# Designing a minibinder for a Terasakiella STAS domain

A phenylalanine, paired with a second right beside it, marks the binding site on this STAS domain-containing protein from Terasakiella. The starting design is a helical minibinder of 84 residues. All structures and binding effects here come from computation, and none has been measured.

Target sequence: MILSCLRQGTNVALCIQGNFTFFENPDLSPLAIEIARGGFDRVIMDLKSCHLIDSTGLGLIMQVNALLEENNLRLEIQNAEGQVARMIHVAGFSGLLSDQSAA

Starting binder: MSKLTEELYEKLQEIFVEFLEYILKGDTKKVEKAAKEFLKALDKFKKARDKSDPKTKKKIDRGIKFIEGLFKKYLKEFKRRNKR

Predicted starting complex, target first:
């Protein structure tokens, strides 16, 4: 798994590439805290290049969002497809999905 | 991580996904069955963790924290909504 953090003005994107699972699982808490305190307007998790997610990945999404909510932010999930989109749906995280610019 | 430990994790994941799918469908009988199987698989995975080296044990503990937390959350919410 490759994690990239890309700033886009007052927005920041967390780009997940590869598998978002137990086996390739970095601790995201320090990064999430830093982002939450960084004065950003939007925090986006971009799953376009994410091919597989499991319960560990779902747990990390929930943990990151909980830290952002302490700072009046909400994690926005974009570009989930296939198995990843299905897992987000069955886990009840569909409320974090945001409209892509094509909406 | 040993091959056996990885297989136990993958089995635990399969059961967890089935559990979530049955919750989404509202199939109370299958949710209860999957929950029992999940707890059995989780126990086996925890035992494999206890036999692992400190680095592997730490990695497994993080995975258990997330999957067990999600399991408890969804099972509690399902039971609350399904009156019998």
């Amino acid at each position: 798994m490759i994690l990239s953090c890309l700033r886009q003005g007052t927005n920041v994107a967390l780009c997940i590439q590869g598998n978002f699972t137990f086996f390739e699982n970095p601790d995201l808490s320090p990064l999430a805290i830093e982002i939450a305190r960084g004065g950003f307007d939007r925090v986006i998790m971009d799953l376009k290049s994410c091919h597989l997610i499991d319960s560990t990945g779902l747990g990390l999404i929930m943990q990151v969002n909980a830290l952002l909510e302490e700072n009046n932010l909400r994690l926005e999930i974009q570009n989930a497809e296939g198995q990843v989109a299905r897992m987000i749906h069955v886990a009840g995280f569909s409320g974090l999905l945001s409209d892509q610019s094509a909406a | 991580m040993s091959k056996l430990t990885e297989e136990l994790y993958e089995k635990l994941q399969e059961i967890f996904v089935e559990f979530l799918e049955y919750i989404l469908k509202g199939d109370t009988k299958k949710v209860e069955k999957a929950a029992k199987e999940f707890l059995k698989a989780l126990d086996k995975f925890k035992k494999a963790r206890d036999k692992s080296d400190p680095k592997t044990k730490k990695k497994i503990d993080r995975g258990i924290k997330f999957i067990e937390g999600l399991f408890k959350k969804y099972l509690k919410e399902f039971k609350r909504r399904n009156k019998r």

Every mutation is in the binder. Each variant is compared with the parent sequence, meaning the best design up to that point.

## E21K/L24M

What do a charge reversal and a longer side chain do in helix 1? E21K/L24M is predicted to be tolerated, leaving the parent sequence unchanged. K21 gives up the glutamate's salt bridge to target R86 and rests against target A91. L24 only grazes the target, whereas M24 reaches its M62 and F93. The binder also shifts position, so gains and losses may cancel.

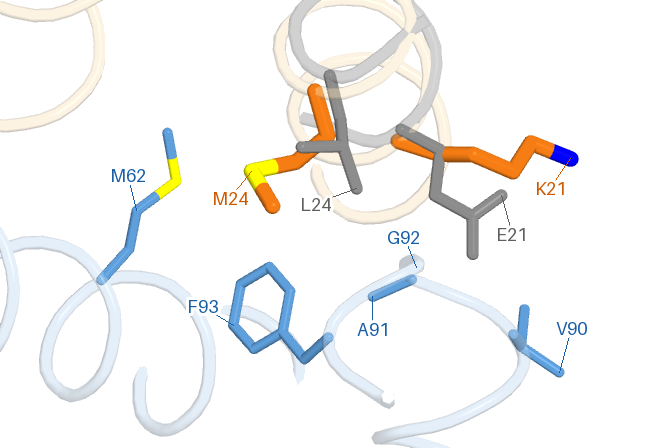
E21K/L24M near target M62, A91 and F93, with the old binder overlaid on the new pose, old side chains gray, new ones orange and target residues blue. Dashes in these pictures mark polar contacts in a single prediction; the description keeps to bonds found in a majority of the models.

## Q13D

How does an aspartate fare at position 13? Q13D gives a predicted gain and is carried forward. Like the glutamine, D13 hydrogen bonds to the side chain and backbone of target S55. Aspartate often suits backbone amides at the start of a helix, which may apply here. However, it brings a like charge close to target D54, so the contacts do not fully explain the gain.

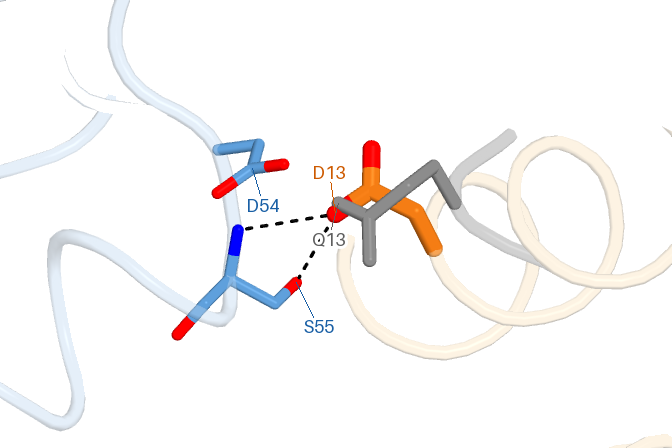
Q13D beside target D54 and S55.

## L20I

Can isoleucine stand in for leucine? L20I underperforms in silico and is dropped. L20 lies against target V90 and A91, while I20 only brushes A91. Both are hydrophobic, so the loss probably reflects shape: isoleucine branches closer to the backbone.

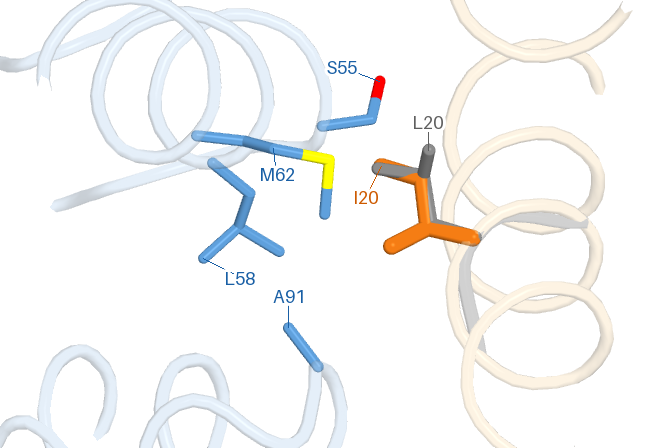
L20I near target L58, M62 and A91, with the old binder overlaid on the new pose.

## I67A

What happens when position 67 in helix 3 shrinks? I67A brings a predicted loss and is not kept. The isoleucine sits against target S55 and T56, and alanine makes no lasting contact. A snug fit appears to matter even beside these polar residues.

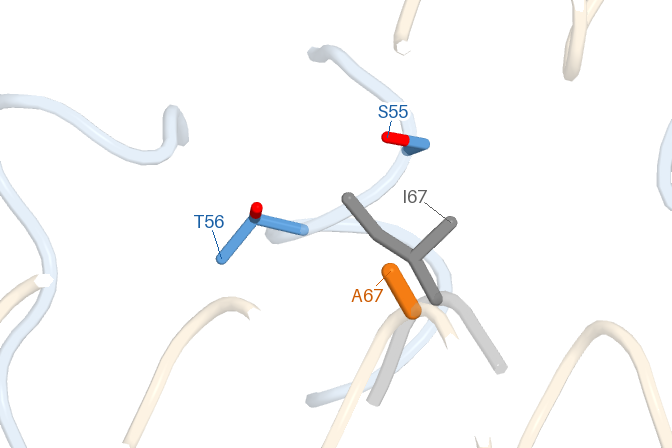
I67A opposite target S55 and T56.

## F66A

And when its neighbor shrinks? F66A outperforms the parent sequence by a wide margin in silico and replaces it. F66 touches target T56, G59, L60 and Q63, while A66 keeps just G59 and L60. Binder R62 also loses a hydrogen bond to target N25. Glycine leaves the target helix flat here, so a methyl group may allow a close approach that the ring obstructs.

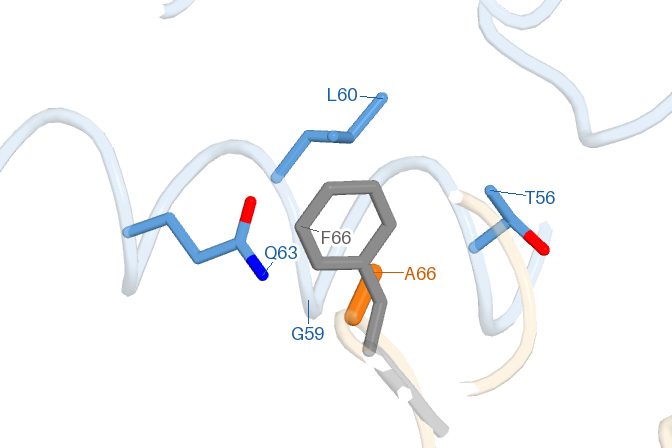
F66A facing target T56, G59, L60 and Q63.

## E6T

Does threonine make a difference early in helix 1? E6T is predicted to be neutral and is not adopted. Either side chain rests on target F23, while binder M1 loses touch with that ring. Removing the charge does not seem sufficient for a gain.

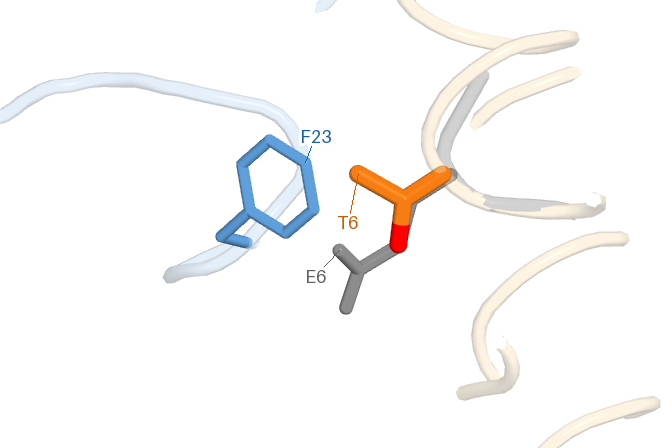
E6T next to target F23.

## F16D

What follows from trading a ring for an acid? F16D is predicted to be severely damaging and is discarded. F16 leans on target S55, and D16 keeps that contact and adds a hydrogen bond. However, binder L20 loses target A91, and binder L70 loses target G59 and M62. The ring probably supports the surrounding packing, and a partly buried charge would be costly.

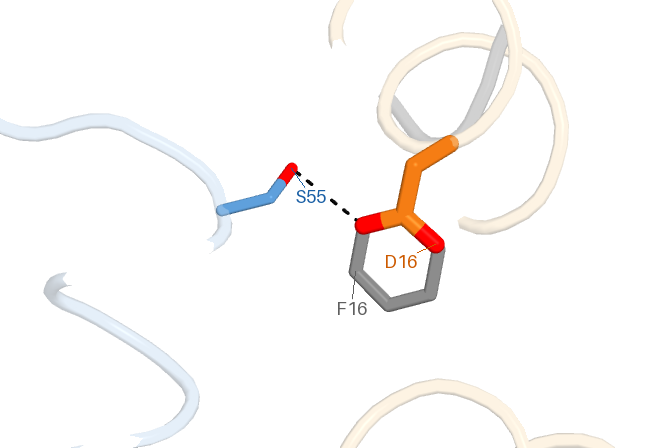
F16D beside target S55.

## L20Y/K65S

How do tyrosine at 20 and serine at 65 work together? L20Y/K65S shows a predicted loss, so the parent sequence stands. Y20 retains the leucine's contacts with target V90 and A91 and extends to G92. S65 hydrogen bonds to target Q63, which the lysine hardly reaches. The added contacts do not explain the loss, and neither mutation is isolated, though a preference for leucine's shape would agree with L20I.

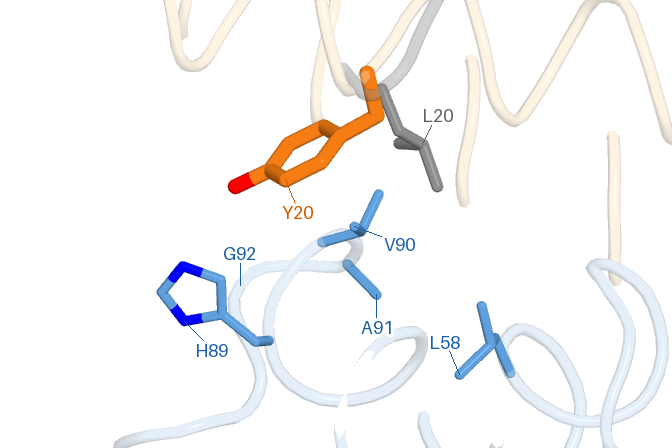
L20Y near target V90, A91 and G92.

## K59Q/Y74K

What comes of removing one lysine from helix 3 and adding another? K59Q/Y74K is predicted to be advantageous, and both mutations are carried forward. K59 hydrogen bonds to the backbone of target F23, whereas Q59 bonds to that of F22 and stays against its ring. K74 preserves the tyrosine's hydrogen bond to the backbone of target A91, without the packing. Either mutation could be responsible.

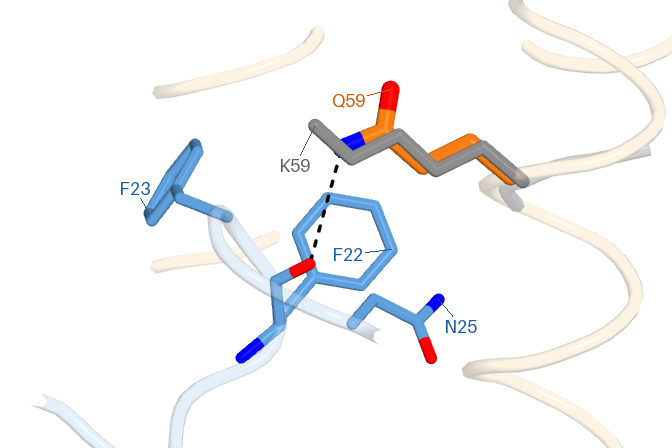
K59Q beside target F22, F23 and N25.

## E21A/L70F

What about a smaller residue at 21 and a larger one at 70? E21A/L70F underperforms in silico and is set aside. A21 forfeits the glutamate's contact with target V90 and salt bridge to R86. F70 adds target A91 to the leucine's partners, L58, G59, M62 and F93. Crowding by the ring is plausible, especially as E21K/L24M loses the same salt bridge without penalty, but the effects cannot be separated.

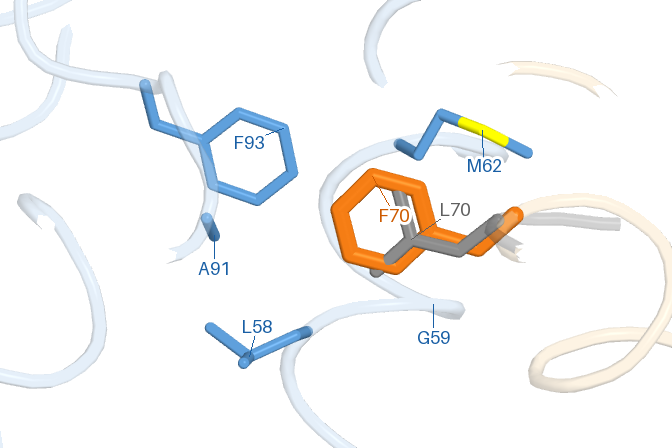
L70F among target L58, G59, M62, A91 and F93.

## I67Y

Does position 67 accept an aromatic ring? I67Y produces a large predicted loss and is dropped. Tyrosine gains a hydrogen bond to target S55 but abandons the isoleucine's contact with T56, and binder Q59 no longer packs against target F22. Together with I67A, this suggests a space suited to a medium aliphatic side chain.

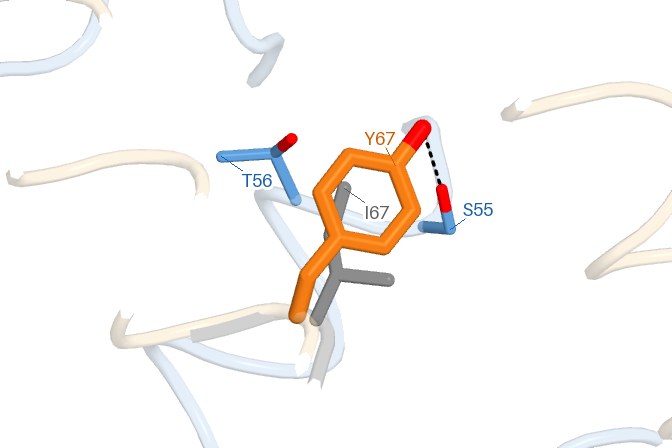
I67Y opposite target S55 and T56.

## Y9F/D13S

What if two polar residues in helix 1 change at once? Y9F/D13S underperforms badly in silico and is not retained. F9 still lies against target F22 and F23 but lacks the hydroxyl that bonds to D54 and T56. S13 removes the like charge near target D54 and keeps a bond to S55, though not to its backbone. Binder Q59 also leaves target F22. A thinner hydrogen bond network is a likely cause.

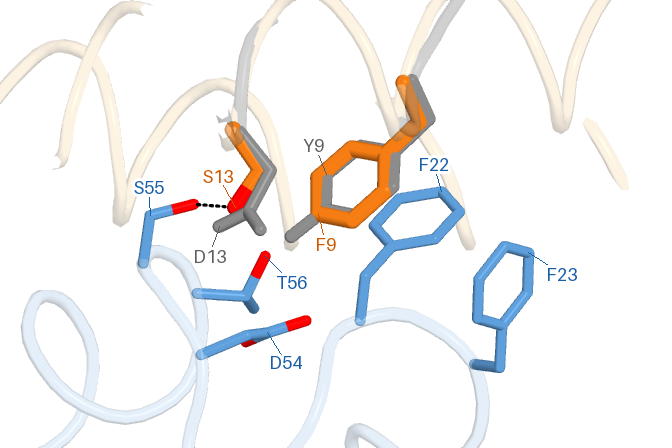
Y9F/D13S near target F22, F23, D54, S55 and T56.

## G69S

Does a small side chain at position 69 matter? G69S is predicted to be tolerated, and the parent sequence stays. Glycine skims target M62, and serine skims both M62 and Q63. The position seems too peripheral for so small a change to register.

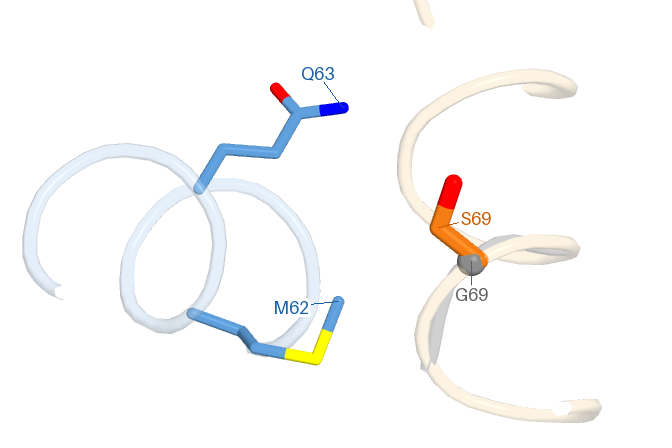
G69S near target M62 and Q63.

## E6N/Y9K

How does asparagine at 6 fare with lysine at 9? E6N/Y9K is predicted to be highly damaging and is discarded. N6 touches target F23, as the glutamate does. K9 forms a salt bridge with target D54 and keeps F22, but loses the tyrosine's contact with F23 and bond to T56. Binder Q59 again leaves target F22. Losing the tyrosine is the likelier cause, although this variant does not isolate it.

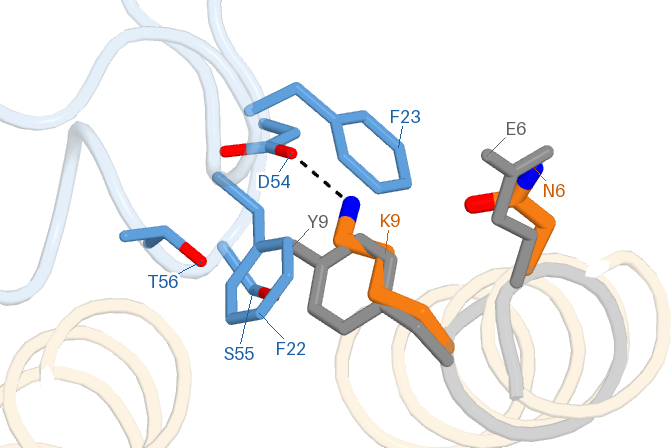
E6N/Y9K near target F22, F23, D54, S55 and T56.

## E6V

What does valine do at position 6? E6V yields a predicted gain and joins the parent sequence. V6 meets target F23 just as glutamate does, and binder R62 gains a salt bridge to target D27. Since the similarly shaped threonine is neutral, a fully nonpolar surface may be what suits the ring.

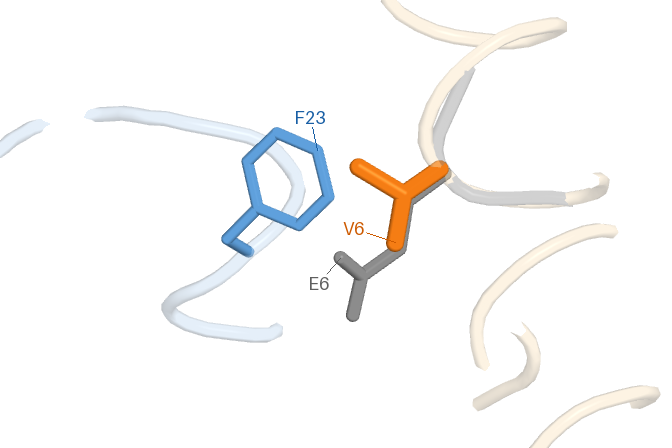
E6V next to target F23.

## Y9F/R62I

Can hydrophobic residues replace the tyrosine and arginine? Y9F/R62I underperforms in silico and is not kept. F9 again stays against target F22 and F23 without bonding to D54 and T56. I62 touches target D27 but loses the arginine's salt bridge to it and hydrogen bond to N25. Either set of lost polar contacts could explain the result.

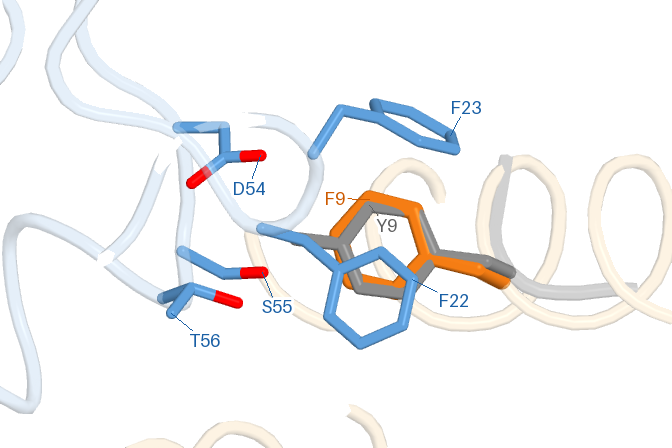
Y9F near target F22, F23, D54, S55 and T56.

## The resulting design

The best design carries E6V/Q13D/K59Q/F66A/Y74K. It far outperforms the starting binder in silico, and its interface is predicted with confidence.

Final binder: MSKLTVELYEKLDEIFVEFLEYILKGDTKKVEKAAKEFLKALDKFKKARDKSDPKTKKQIDRGIKAIEGLFKKKLKEFKRRNKR

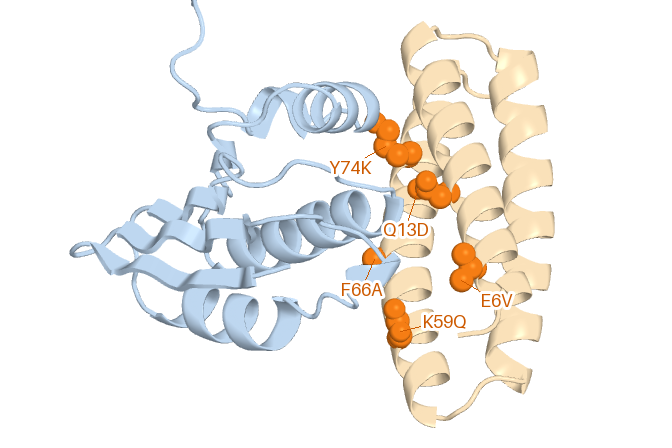
The whole final complex, with the target pale blue, the binder pale orange and side chains that differ from the start as orange spheres.

## What does this target want from a binder?

Around target F22 and F23, the predictions favor nonpolar valine at binder position 6 and tyrosine at 9, whose hydroxyl also reaches target D54 and T56. Every variant lacking that tyrosine underperforms, though each carries a second mutation. At target S55, they favor a short hydrogen bond acceptor at binder position 13, with phenylalanine at 16 and isoleucine at 67 packed alongside.

Opposite target G59, the models prefer a small residue, alanine, at binder position 66. The hydrophobic patch spanning target L58, M62, V90, A91 and F93 appears well served by leucines at binder positions 20 and 70. Binder Q59, R62 and K74 supply polar contacts at the edges, although their individual contributions are uncertain.

The predictions argue against rings at binder positions 66 and 67, alanine at 67, isoleucine at 20 and an acid at 16. They also caution against sacrificing a close fit for an extra hydrogen bond or salt bridge.